# Designing a nanobody against L-rhamnose mutarotase

The target is L-rhamnose mutarotase from an unclassified Microbacterium: MSTVVEGYRTRLRHGAAERYARTHARIPEHLHAALTRCGLVRWRIWVDGETVFHVIETRDGRERMVERMSALPQVDPAWDAAIAALVDDDPDGSAPLPLVWDSILG

The starting nanobody, numbered sequentially along its chain, is: QVQLVESGGGLVQAGDSLRLSCAASGRTSNVIKLGWFRQAPGKERERVASILRNSDGTDYADSVKGRFTISRDNAKRTLYLQMNTLKPEDTAVYYCAAHFIVGATYWGQGTQVTVSS

All structures here come from modelling, and the effects on binding are predicted from them rather than measured.

## The CDR1 and CDR2 loops

What does R27I+K33W do in the nanobody's CDR1? The predicted effect is negative. Two positively charged side chains give way to hydrophobic ones, but neither the starting design nor this variant can be placed reliably on the target, so no contact explains the result. The starting design remains the parent sequence, on which the next variant is built.

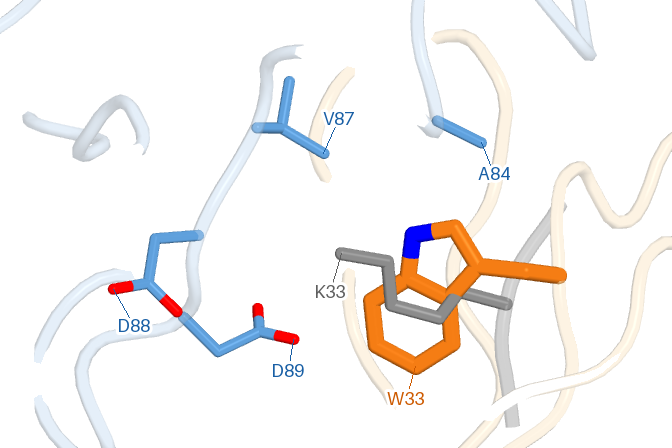
K33W is shown near target A84, V87, D88 and D89, with the old side chain in gray, the new one in orange and target residues in blue. Dashes in these pictures mark polar contacts in a single prediction; the text follows the consensus of the predictions, so the two can differ.

How does S29V+N30L fare in the same loop? It comes out behind in the prediction. Both replacements remove side chains capable of hydrogen bonding, though the binding geometry is uncertain and their effects cannot be separated.

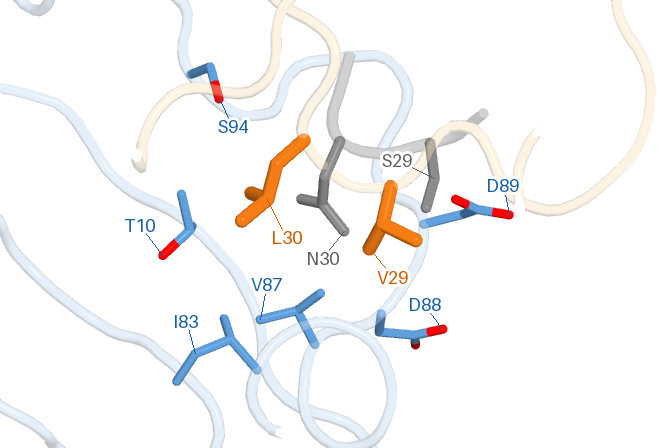
S29V+N30L is shown near target T10, I83, V87 and D89, with the old binder laid onto the new pose.

Does S50T, a small change in CDR2, matter? It is predicted to impair binding. Threonine keeps the hydroxyl and adds a methyl group, and without a dependable model of the complex the cost of that addition goes unexplained.

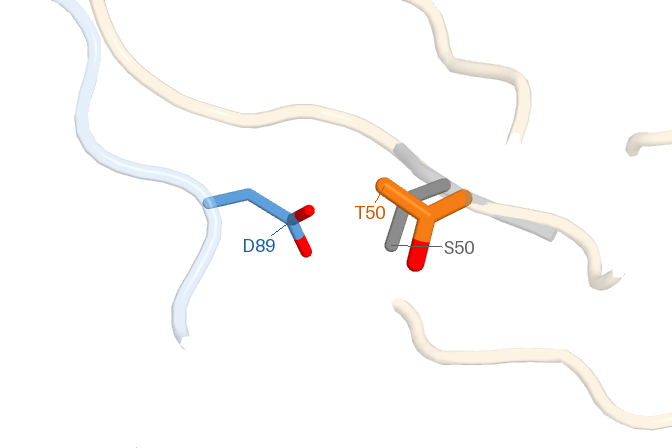
S50T is shown beside target D89.

What about N54L, further along CDR2? The calculation disfavors it. Leucine is close to asparagine in size but lacks its polar amide, and the nanobody still has no well-defined placement.

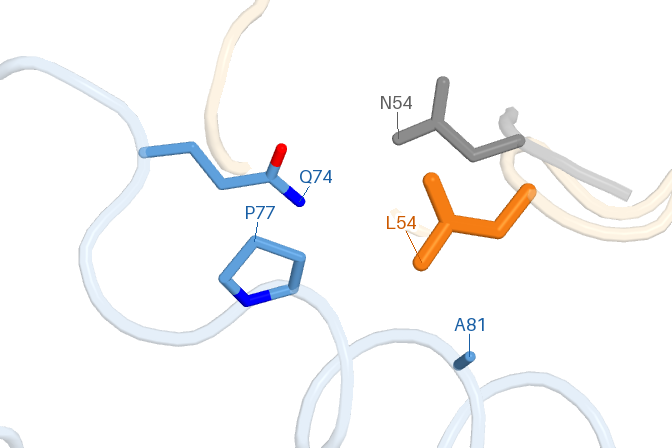
N54L is shown with target Q74, P77 and A81.

What happens with I32W in CDR1? This variant falls behind the parent sequence in the prediction. Tryptophan offers a broader hydrophobic surface than isoleucine, yet no trustworthy interface emerges.

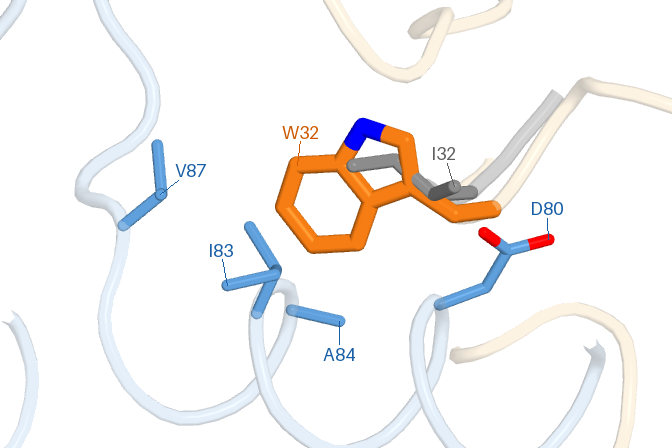
I32W is shown with target D80, I83, A84 and V87.

Does S29T make a difference? The predicted effect is neutral. CDR1 keeps a small hydroxyl-bearing side chain, the docking stays uncertain, and the replacement is not carried forward.

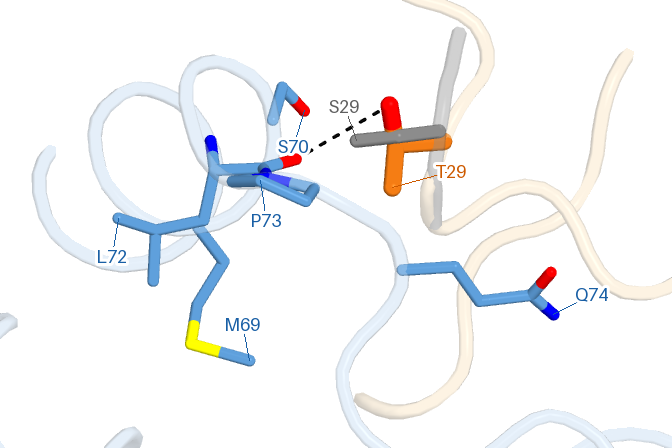
S29T is shown near target M69, S70, L72, P73 and Q74.

## CDR3 and its neighboring loops

What does V102G do in CDR3? It is predicted to weaken binding. Glycine removes a hydrophobic side chain and generally loosens a loop, although the modelled complexes are too uncertain to show whether either matters here.

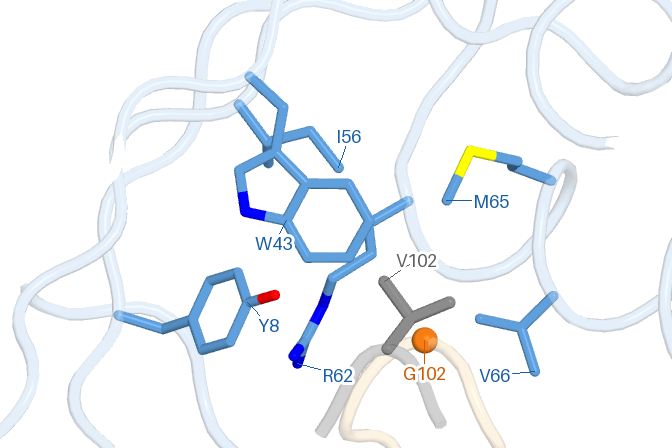
V102G is shown among target W43, I56, R62, M65 and V66.

And V102K at the same position? It too is disfavored by the calculation, again without a reliable structure. Since both glycine and lysine trail valine, the position may prefer a hydrophobic side chain.

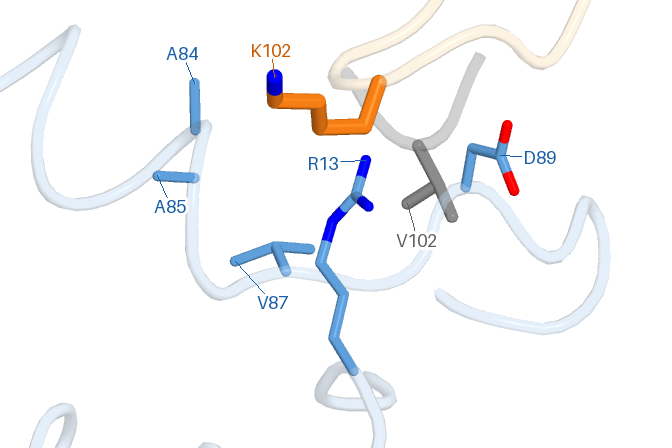
V102K is shown near target R13, A84, V87 and D89, with the old binder laid onto the new pose.

How does N54Y in CDR2 compare with the parent sequence? It comes out behind in the prediction, with no dependable contacts to interpret. Together with N54L, this suggests that the small amide suits the position better than a hydrophobic or aromatic group.

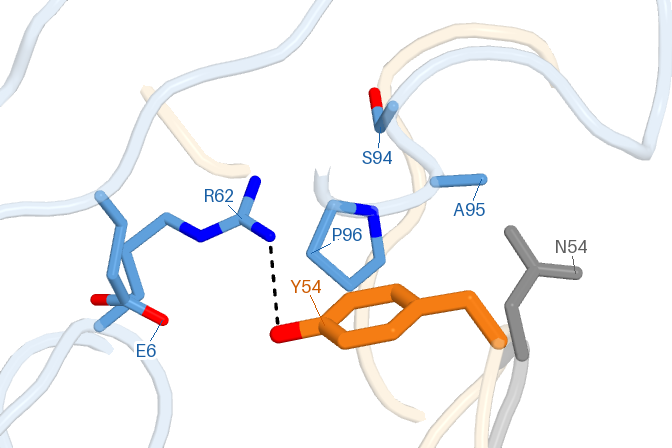
N54Y is shown near target E6, R62, S94 and P96, with the old binder laid onto the new pose.

What follows from H99R in CDR3? The predicted effect is strongly positive, and the nanobody now takes a well-defined position on the target. Binder R99 lies against target V87 and hydrogen-bonds to the backbone of target D88. Arginine's long stem and hydrogen-donating tip plausibly serve both contacts at a distance histidine cannot span. This variant becomes the parent sequence.

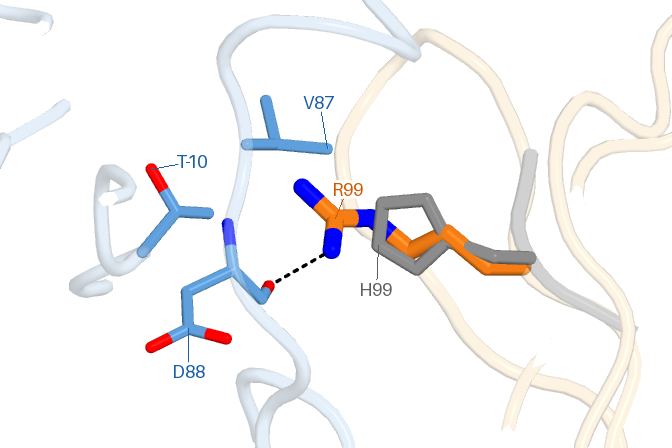
H99R is shown with target T10, V87 and D88.

What does N30T+L52I do across CDR1 and CDR2? The pair is predicted to improve binding. Binder T30 keeps the contact N30 makes with target M69 and adds packing and a hydrogen bond with target S70. Where binder L52 meets target A84, I52 also reaches A81 and A85, so its branched side chain seems to suit this alanine-rich helix face.

Elsewhere, binder K33 gains packing against target A84 and a hydrogen bond to its backbone, and binder N54 bonds to target Q74. Binder I101, T105 and Y106 lose contact with target W79, G93 and V66, respectively. Neither replacement can be credited alone, and both join the parent sequence.

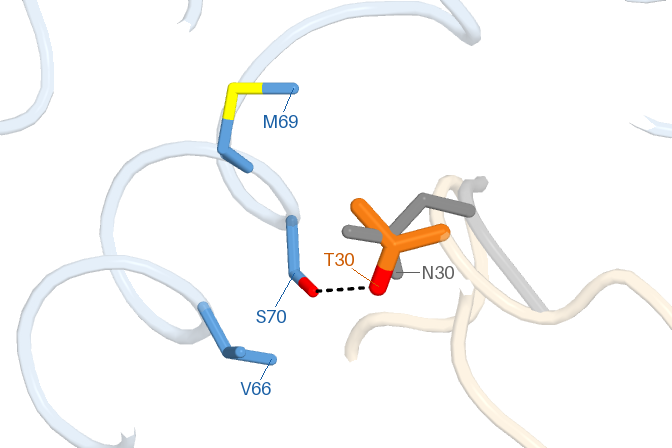
N30T is shown with target V66, M69 and S70.

## Around the target's V87–D89 loop

What is the effect of R99N? The variant comes out far behind in the prediction. Binder N99 only grazes target D89, giving up arginine's contact with target V87 and its bond to the D88 backbone. Asparagine can donate hydrogen bonds, as can histidine, so arginine's advantage over both probably lies in its reach, perhaps helped by its charge. R99 stays.

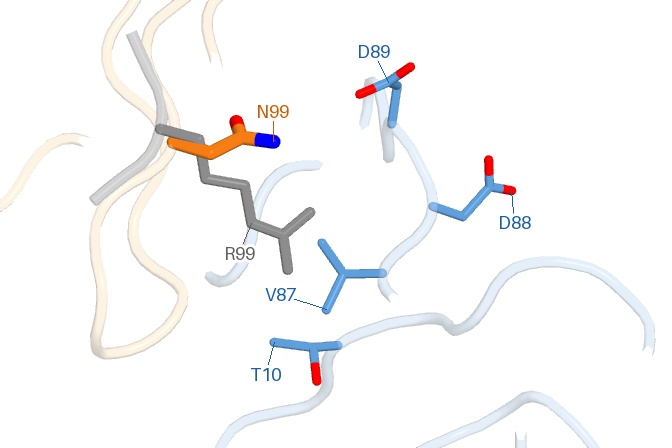
R99N is shown with target T10, V87, D88 and D89.

How does D59Y in CDR2 turn out? It is disfavored by the calculation. Binder D59 forms a salt bridge with target R13 while sitting near the like charge of target D89. Tyrosine removes both interactions and merely brushes D89. The salt bridge appears to be worth more than relief from the repulsion, and the parent sequence keeps its aspartate.

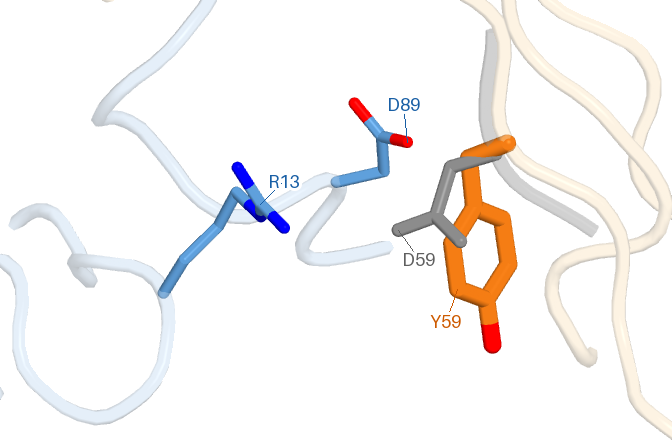
D59Y is shown with target R13 and D89.

## Around target R62 and Q74

What does A104V change in CDR3? Its predicted effect is positive. Binder A104 makes only glancing contact with target S94, whereas valine rests against R62 and V66 on a target helix, probably covering nonpolar surface that alanine is too small to reach.

Nearby, binder I101 gains contact with target M69, binder V102 trades target V66 for M65, and the backbone of binder G103 bonds to target R62. Binder K33 and N54 lose their packing with target A84 and P77, respectively. A104V is carried forward.

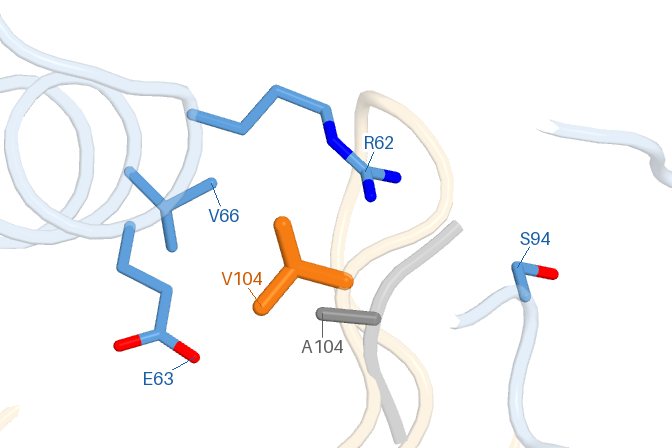
A104V is shown with target R62, E63, V66 and S94.

Does R53A in CDR2 alter the picture? The prediction is essentially unchanged. Binder R53 only skims target Q74, and alanine makes no lasting contact, suggesting that this arginine contributes little. Binder K33 regains packing with target A84 while binder V102 loses target M65. The parent sequence stays as it is.

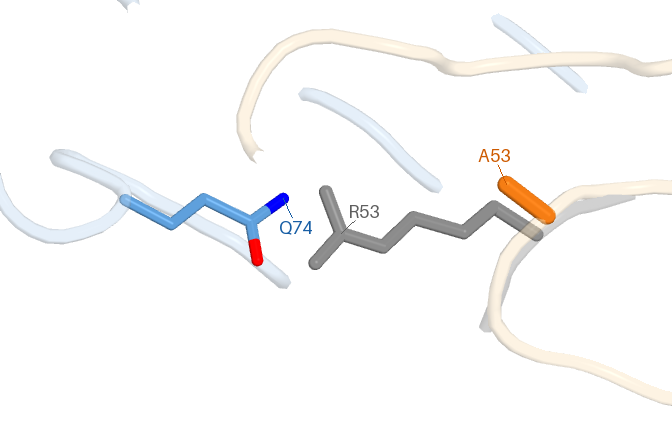
R53A is shown beside target Q74.

What comes of G103D in CDR3? It is favored by the calculation. Binder D103 keeps glycine's backbone hydrogen bond to target R62 and adds one to target S94. It also hydrogen-bonds to target Y8 and fits against Y8 and T10, both strand residues, while binder K33 recovers its packing with target A84. A short hydrogen-bond acceptor seems well matched to this hydroxyl-rich patch. The replacement enters the parent sequence.

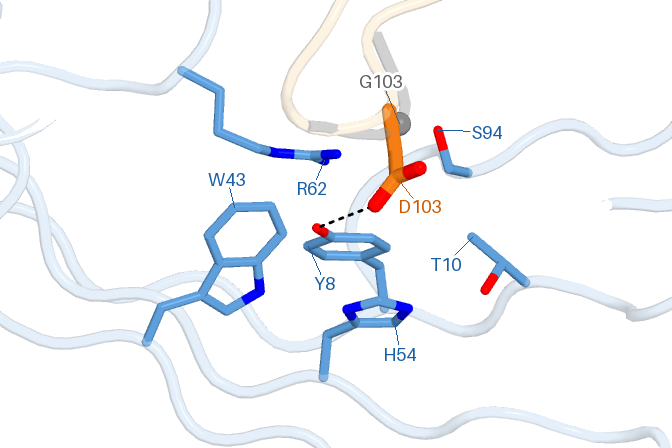
G103D is shown among target Y8, T10, R62 and S94.

## The contacts at target D89 and V66

How does S50N+F100N fare? It comes out about level in the prediction and is not kept. Binder N50 preserves serine's hydrogen bond to target D89 and adds packing there, while binder N100 touches target V66 as phenylalanine does.

Other changes may offset one another. Binder S29 and V102 gain contact with target Q74 and V66, respectively, and binder D59 is no longer close to the like charge of target D89. Against that, binder T30 loses its hydrogen bond to target S70, and binder R47 its salt bridge with target D89.

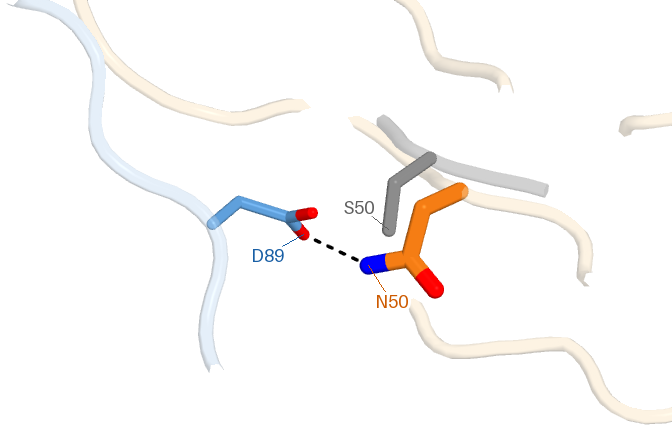
S50N is shown beside target D89.

What does K33M do in CDR1? It is predicted to impair binding severely, and the nanobody can no longer be placed with confidence. Binder K33 forms a salt bridge with target D89, hydrogen-bonds to the backbones of target A84 and V87, and lies against A84. Methionine is similarly long and flexible but has no charged, hydrogen-donating tip, which is the likely cause of the loss. Lysine is retained.

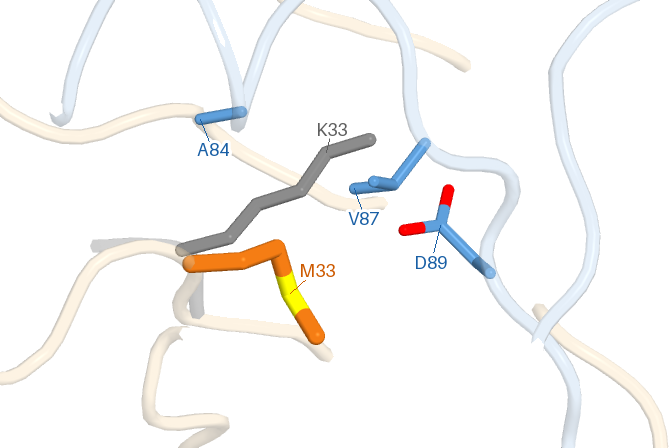
K33M is shown with target A84, V87 and D89, with the variant laid onto the earlier design's pose.

What happens with F100G in CDR3? The calculation finds little difference. Glycine gives up the contact with target V66, but binder T30 picks up that residue, and binder S29 meets target P73 and Q74. Hydrogen bonds from binder T30 to target S70 and from the binder D103 backbone to target R62 disappear, as does binder V102's contact with target I56. The aromatic ring appears dispensable, perhaps because the interface readjusts. The parent sequence is unchanged.

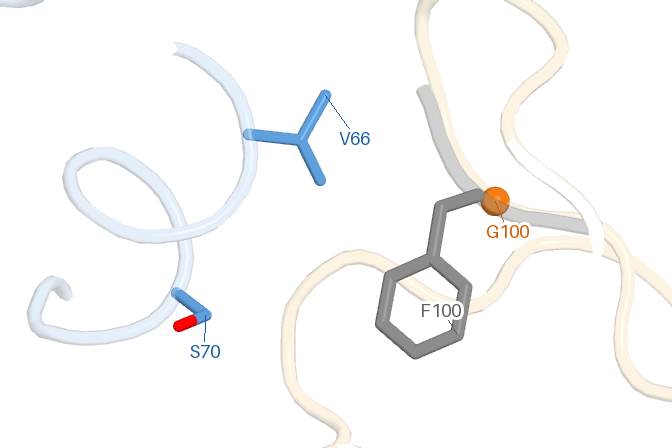
F100G is shown with target V66 and S70.

## The interface as a whole

Which design leads overall? It carries N30T+L52I+H99R+G103D+A104V and comes out far ahead of the start in the prediction, with a confidently modelled interface.

Its sequence is: QVQLVESGGGLVQAGDSLRLSCAASGRTSTVIKLGWFRQAPGKERERVASIIRNSDGTDYADSVKGRFTISRDNAKRTLYLQMNTLKPEDTAVYYCAARFIVDVTYWGQGTQVTVSS

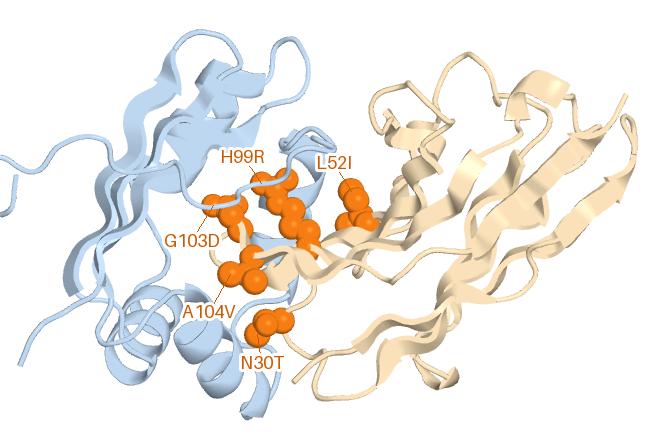
The final complex is shown with the target in pale blue, the binder in pale orange and the side chains that differ from the start as orange spheres.

What does this target want from a binder? Above all, the predictions favor long, positively charged hydrogen-bond donors at binder positions 33 and 99. Lysine and arginine there engage backbone groups in and beside the target's acidic V87–D89 loop, with binder K33, R47 and S50 converging on target D89. Binder D59 supplies a negative partner for target R13.

In CDR3, the calculations favor compact hydrophobic side chains flanking an aspartate. Binder V102 sits against target W43, I56, R62 and M65, binder V104 against target R62 and V66, and binder D103 bonds to target Y8. Binder T30 and I52 are favored as a pair, placing a small hydroxyl-bearing residue at target S70 and a branched hydrophobic one on target A81, A84 and A85. Binder positions 53 and 100 look tolerant of smaller residues.

The predictions argue most strongly against removing the charged tip of binder K33 or shortening binder R99. They also disfavor trading binder D59's salt bridge for tyrosine. On weaker evidence, from variants without reliable structures, they discourage glycine or lysine at binder position 102, leucine or tyrosine at 54, tryptophan at 32, threonine at 50, and swapping pairs of polar CDR1 residues for hydrophobic ones.